The target was the ribonuclease VapC from Bacteroidota, possibly a single domain of it, with the sequence: MDKKALILCDTNIIVDYFREDPTIRKELDHIGFDRLSISAVTEAELYQGMYKKETRATKELINKFSIIHIDKYISQRFTQLLFEYYGGRLLIGDAAIAATALDMDLQLYTRNTKDFKFIKGIRLYKPKTNKIPTGH

The starting design was a 75-residue minibinder: MTAEEKLAELKALYEKAAAVNDALDGGNPEAHKAHNEIFLQVLSKEMSVKNGADIPEEEYLELKAEILAFLAKYG

Predicted complex (target, then binder):
């Protein structure tokens, strides 16, 4: 049976979706939320960055995504990435997201490809909706 | 079986696979990869049921068989 692979979204994708970015909204709606996932680090970053008035809406949005928690395998890869890319180039949150993508063999959807593309083995998701104009 | 009953059984079986994966402690990369594939399928089914979808009988039986085969091979 063919299964649909999950796609891991970085934090900025979720922020842009929440702010109603039309490109991101179109793409995530095209993919479908049953294929979308986030790291528990992304959930934490969203709570850290939200305004108080956004609490309910942020929780409702997060609940649309499958959440991948950091187990000991992801944790070990996370620290290995920070060791390998020593010198501050790779931020802790980005390292946790990349470790999740690598350990789970998921494509990572990000608009900031420069922040991830140097990581050996990372697979970056290429948006589909920007390339296919809709006709009548 | 309801979608919720199918999911509950799949989650219970997955918890056994999760314990095997934890005990491997990095000693079997093939088993860890197989575990991760099971995990992602169960996670996807959980989200589908949360959103009101059924788990088609064929998909339920295939995933159940995959988890049982994992437990037989690595457990």
């Amino acid at each position: 049976m063919d299964k649909k692979a999950l796609i891991l979204c970085d934090t900025n994708i979720i922020v842009d979706y929440f702010r109603e970015d039309p490109t991101i909204r179109k793409e995530l709606d095209h993919i479908g939320f049953d294929r979308l996932s986030i790291s528990a680090v992304t959930e934490a970053e969203l709570y850290q960055g939200m305004y108080k008035k956004e609490t309910r809406a942020t929780k409702e949005l997060i609940n649309k995504f499958s959440i991948i928690h950091i187990d000991k395998y992801i944790s070990q890869r996370f620290t290995q990435l920070l060791f390998e890319y020593y010198g501050g180039r790779l931020l802790i949150g980005d390292a946790a997201i990349a470790a999740t993508a690598l350990d789970m063999d998921l494509q990572l959807y990000t608009r900031n490809t420069k922040d991830f593309k140097f990581i050996k083995g990372i697979r970056l998701y290429k948006p589909k909706t920007n390339k296919i104009p809709t006709g009548h | 079986m309801t979608a919720e009953e199918k999911l509950a059984e799949l989650k219970a079986l997955y918890e056994k696979a999760a314990a095997v994966n934890d005990a491997l402690d990095g000693g079997n990369p093939e088993a860890h990869k197989a575990h991760n594939e099971i995990f992602l399928q169960v996670l996807s089914k959980e989200m589908s049921v949360k959103n009101g979808a059924d788990i088609p009988e064929e998909e339920y039986l295939e995933l159940k068989a995959e988890i049982l085969a994992f437990l037989a091979k690595y457990g």

The site combined helices, loops and a short strand of the target. The end of the binder's first helix and the loop after it lay against the target's Lys72 and Tyr73. The binder's second helix ran past the target's Asp103, across a hydrophobic patch formed by Leu6, Ile68, Met104 and Leu106, and on to the stretch from Asn63 to Ser66. All structures and binding effects described here were computed, and none was measured. Each variant was made from, and compared with, the current lead, the best design up to that point.

K33Q was strongly disfavored by the calculation. The binder's Lys33, in the second helix, had only grazed the target's Asp105, yet with glutamine there the model found no reliable placement for the binder. The lost positive charge may have mattered near an acidic part of the target, but so slight a contact does not explain so large an effect.

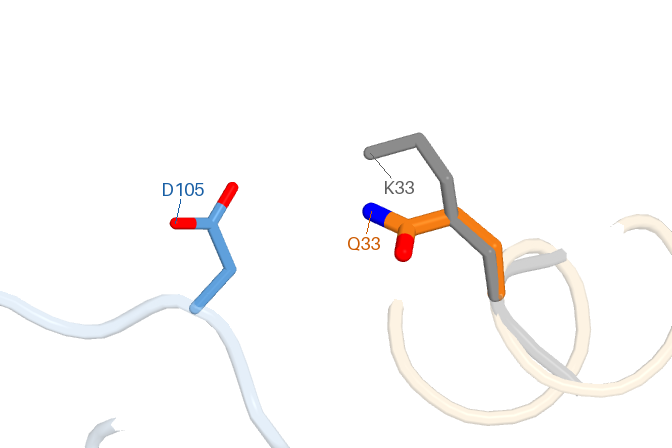
K33Q is shown on the starting design's pose near the target's Asp105, with the old side chain gray, the new one orange and target residues blue. Each close-up shows one of several predicted models, with close polar atoms joined by dashes; the discussion ignores those that don't recur across predictions.

H32R+M47Q, both in the second helix, left predicted affinity about the same. The binder's His32 had rested against the target's Tyr73 and hydrogen-bonded to Asp103, whereas Arg32 stayed on Tyr73 and formed salt bridges with Asp71 and Asp103. The binder's Met47 had lain against the target's Lys64 and Phe65; Gln47 still touched Phe65 and hydrogen-bonded to the backbone of Asn63 and Lys64. Meanwhile the binder's Asn21 and Asp25 lost their hold on Tyr73, which may have offset these gains. The starting design remained the lead.

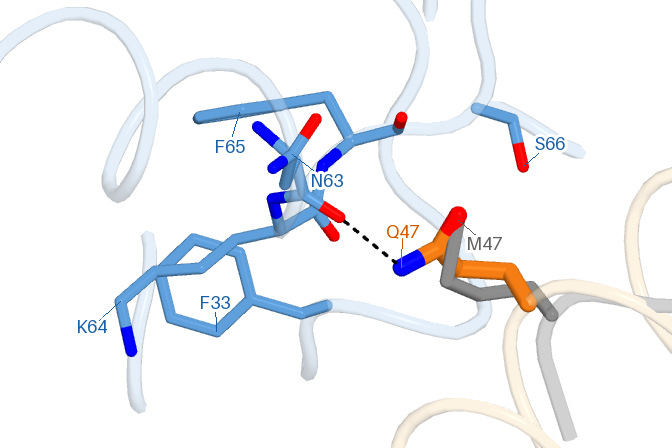
M47Q is shown with the target's Phe33 and Asn63 through Ser66.

With E58H, the modelled interface was essentially unchanged. Glu58, in the binder's third helix, had only brushed the target's Met1, and histidine found no lasting partner. The position appeared peripheral, and the change was dropped.

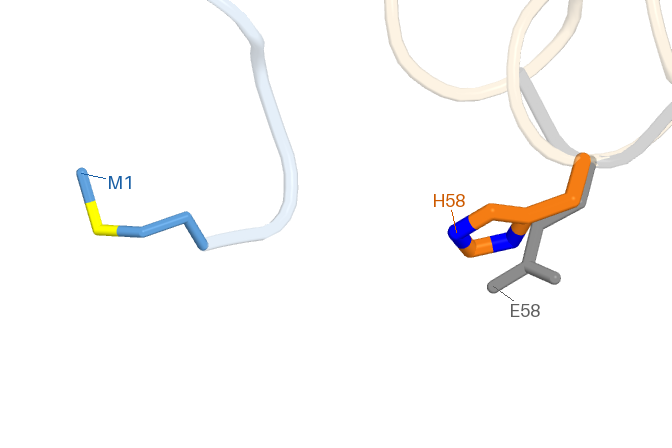
E58H is shown beside the target's Met1.

G26F increased predicted affinity. Gly26, in the loop after the binder's first helix, had offered just a backbone hydrogen bond to the target's Tyr73. Phenylalanine replaced that bond with side-chain packing against Lys72, Tyr73 and Gln76. An aromatic ring can lie against both a tyrosine and the methylene groups of long polar side chains, so it probably covered surface that glycine had left exposed. This variant became the current lead.

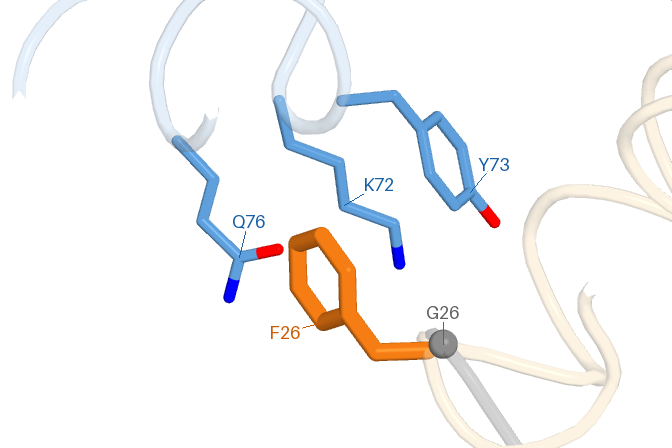
G26F is shown with the target's Lys72, Tyr73 and Gln76.

S48A made no appreciable difference in silico. The binder's Ser48, in the second helix, had hydrogen-bonded to the target's Asp34, and alanine, lacking the hydroxyl, made no steady contact. The bond was apparently worth little, as is common where water can serve both partners equally well. Serine was retained.

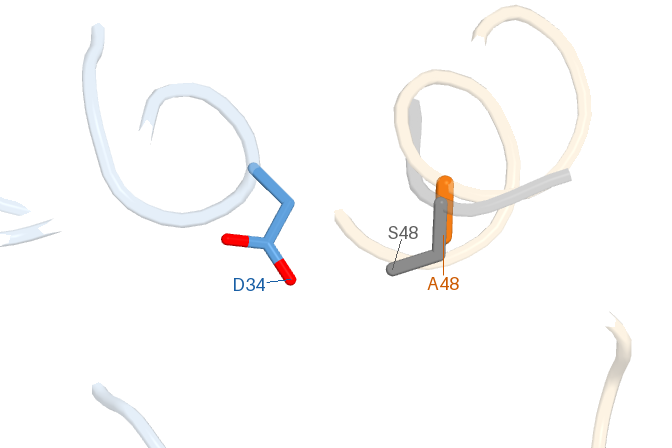
S48A is shown next to the target's Asp34.

H32N+L40V made the binder far less likely to bind, by the model. No dependable pose emerged, so the new contacts could not be read. Asparagine is shorter than histidine and may have failed to span the target's Tyr73 and Asp103. Valine, which suits a helix less well than leucine, replaced a side chain that had nestled against the target's Leu6, Met104 and Leu106. The loss could not be assigned to either change, and neither was kept.

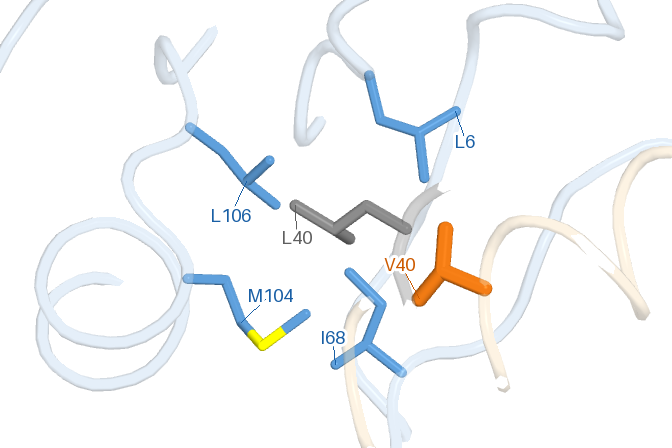
L40V is shown with the target's Leu6, Ile68, Met104 and Leu106.

H32R+M47Q, now made in the design carrying Phe26, outperformed the current lead in silico. The binder's Arg32 again bridged the target's Asp71 and Asp103 while lying on Tyr73, a fitting role for a long cation with a flat tip. Its Gln47 traded methionine's packing on the target's Lys64 and Phe65 for hydrogen bonds to the Asn63 and Lys64 backbone, and stayed in touch with Asp34. The binder's Asn36 lost a hydrogen bond to Asp103, but this time Asn21 kept its hold on Tyr73. Phe26 may have steadied that end of the interface, allowing a previously neutral pair to pay off. Both changes were carried forward, and the credit belonged to them jointly.

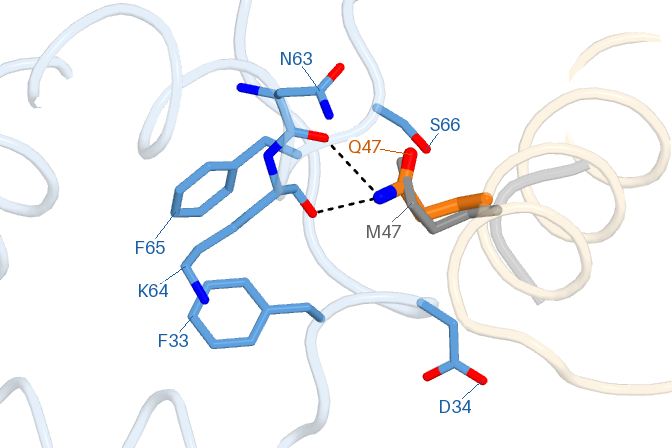
M47Q is shown among the target's Phe33, Asp34 and Asn63 through Ser66.

The calculation was indifferent to N21A. At this position in the binder's first helix, alanine gave up asparagine's packing on the target's Tyr73 but preserved the backbone hydrogen bond to it. The binder's Gln47 also slipped away from the target's Asp34. The Asn21 side chain thus seemed dispensable, though the lead kept it.

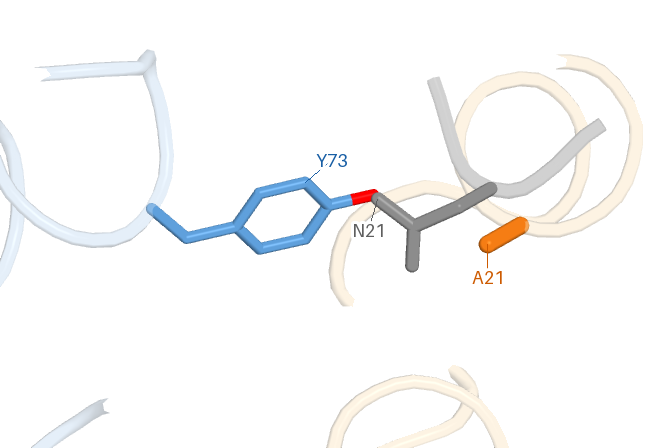
N21A is shown against the target's Tyr73.

After R32A, the modelled interface deteriorated sharply. Alanine could reach none of arginine's partners, the target's Asp71, Asp103 and Tyr73. The damage also spread: the binder's Asn21 and Asp22 lost their backbone hydrogen bonds to Tyr73 and Lys72, and its Phe39 came off Ile68. This single change suggested that position 32 anchored its neighborhood, although it did not measure arginine's advantage over histidine. Arg32 stayed.

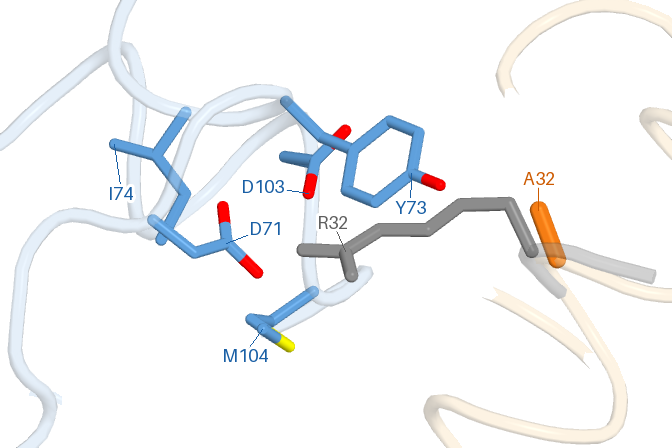
R32A is shown with the target's Asp71, Tyr73, Ile74, Asp103 and Met104.

L40A was favored by the calculation. Of the target's Leu6, Met104 and Leu106, which leucine had contacted, alanine touched only Leu6. Around it, however, the binder's Asn36 regained its hydrogen bond to Asp103 and its Leu43 reached Leu6, while its Phe39 left Ile68. A small, helix-favoring residue plausibly let the second helix settle more comfortably, so that filling the hydrophobic patch counted for less than the fit of the whole helix. The result also cast suspicion on H32N in the earlier H32N+L40V pair, without clearing valine. The Ala40 variant became the current lead.

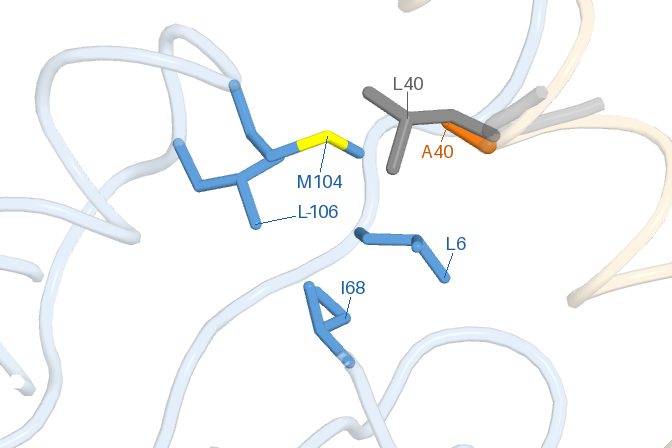
L40A is shown facing the target's Leu6, Ile68, Met104 and Leu106.

Predicted affinity held steady with D22E. At the end of the binder's first helix, glutamate made the same backbone hydrogen bond to the target's Lys72 as aspartate had, and the neighboring Asn21 exchanged its packing on Tyr73 for a hydrogen bond. The longer acid brought no evident benefit and was not adopted.

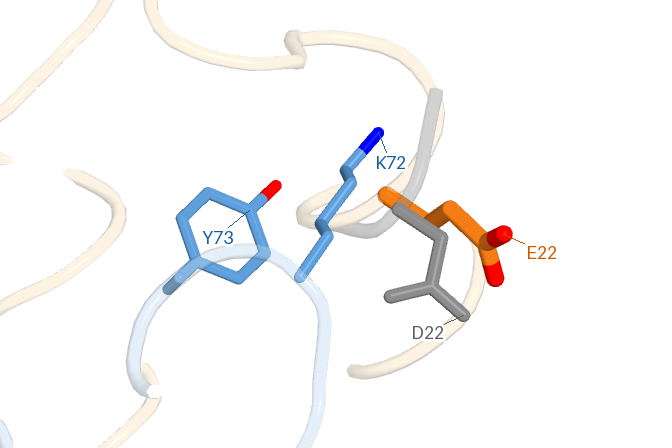
D22E is shown near the target's Lys72 and Tyr73.

D22S performed on a par with the current lead in silico. The backbone hydrogen bond to the target's Lys72 survived, and the binder's Leu24 added one to the same residue. Although Asp22 had formed a salt bridge with Lys72 in the starting design, its charge appeared unnecessary by this stage. The lead was unchanged.

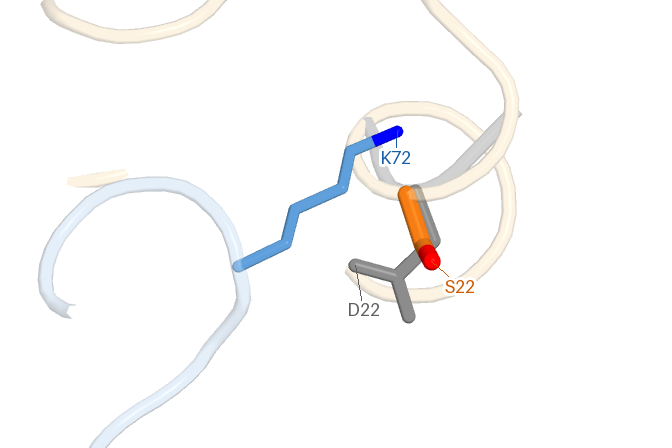
D22S is shown beside the target's Lys72.

A40S left the binder about as likely to bind, by the model. Serine sat against the target's Leu6 just as alanine had. This fitted the idea that small size mattered more than hydrophobicity at this position, and Ala40 remained.

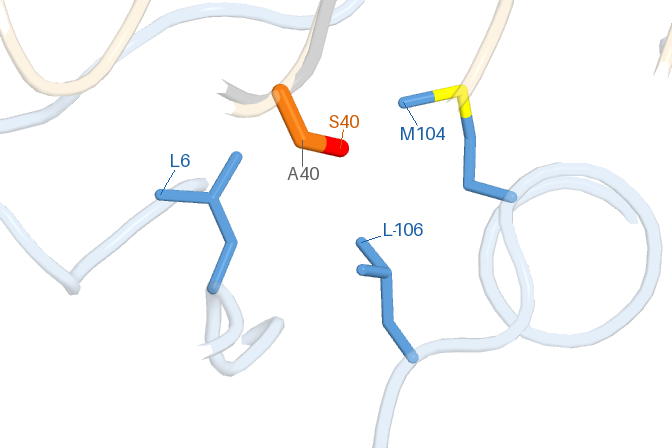
A40S is shown with the target's Leu6, Met104 and Leu106.

With F26W, predicted affinity decreased. Tryptophan met the same target residues as phenylalanine, Lys72, Tyr73 and Gln76, so the contacts alone did not explain the loss. The larger ring system may have fitted this surface less neatly or strained the binder's loop. Phe26 was kept.

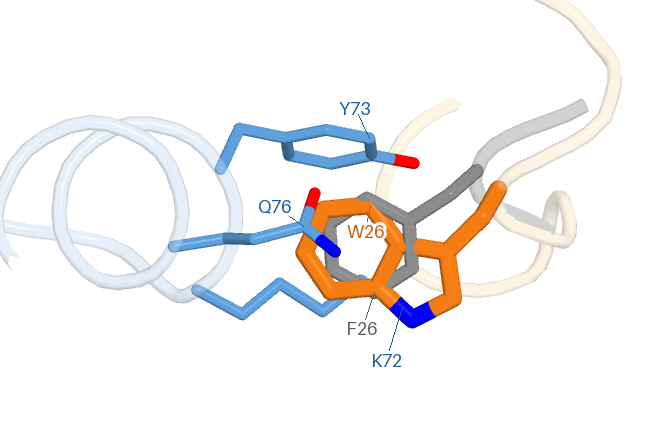
F26W is shown against the target's Lys72, Tyr73 and Gln76.

Q47I was neither favored nor disfavored by the calculation. Isoleucine could not make glutamine's hydrogen bonds to the target's Asn63 and Lys64 backbone, but it leaned on Phe33 as well as Asp34, and the binder's Leu24 gained a backbone hydrogen bond to Lys72. Polar and nonpolar contacts seemed interchangeable at position 47, and the lead retained glutamine.

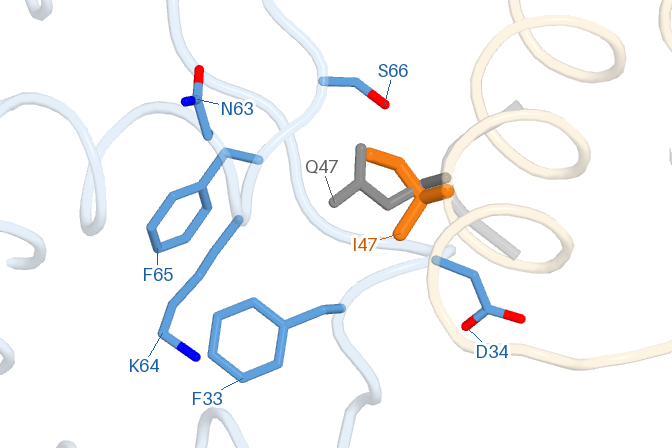
Q47I is shown with the target's Phe33, Asp34 and Asn63 through Ser66.

F26L+S48D underperformed by a wide margin in silico. Leucine in the binder's loop still touched the target's Lys72 and Tyr73 but no longer Gln76. Asp48 put a negative charge close to the target's Asp34, where serine had made a hydrogen bond, and the adjacent Gln47 lost its bonds to the Asn63 and Lys64 backbone. Because S48A had been harmless, repulsion was a likelier cause than the missing hydroxyl, but the smaller residue at 26 could also have contributed. Both changes were discarded.

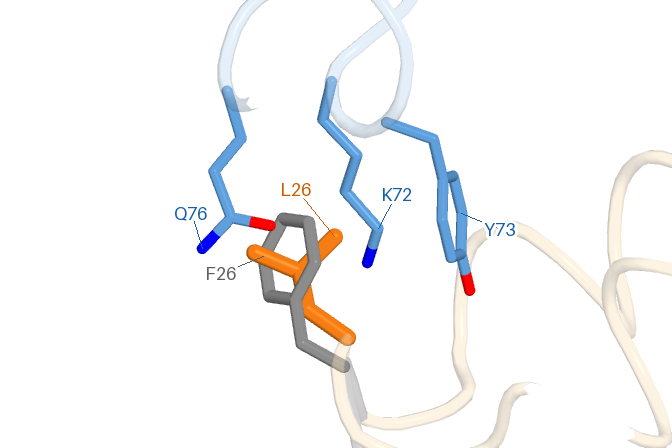
F26L is shown with the target's Lys72, Tyr73 and Gln76.

The best design overall carried G26F+H32R+L40A+M47Q. It had a confidently modelled interface and far outperformed the starting design in silico, with the sequence: MTAEEKLAELKALYEKAAAVNDALDFGNPEARKAHNEIFAQVLSKEQSVKNGADIPEEEYLELKAEILAFLAKYG

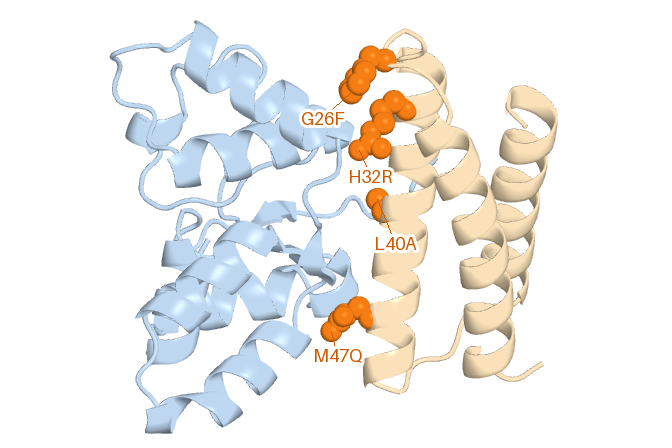
The final complex is shown with the target pale blue, the binder pale orange and the side chains that differ from the start as orange spheres.

For this target, the predictions favored a binder anchored around Tyr73 and the acidic pair Asp71 and Asp103. They preferred phenylalanine at binder position 26, lying across the target's Lys72, Tyr73 and Gln76, and a long side chain at 32, with arginine reaching both acids. A small residue at 40, alanine or serine, suited the approach to the target's Leu6, flanked by the binder's Asn36, Phe39 and Leu43, whose contacts were never tested directly. Glutamine or isoleucine served at 47, and the side chains at 21, 22 and 58 mattered little in the variants tried. The calculations argued against alanine at 32, tryptophan at 26 and glutamine in place of Lys33. Less certainly, since these came only in paired changes, they also argued against asparagine at 32 and a negative charge at 48, facing the target's Asp34.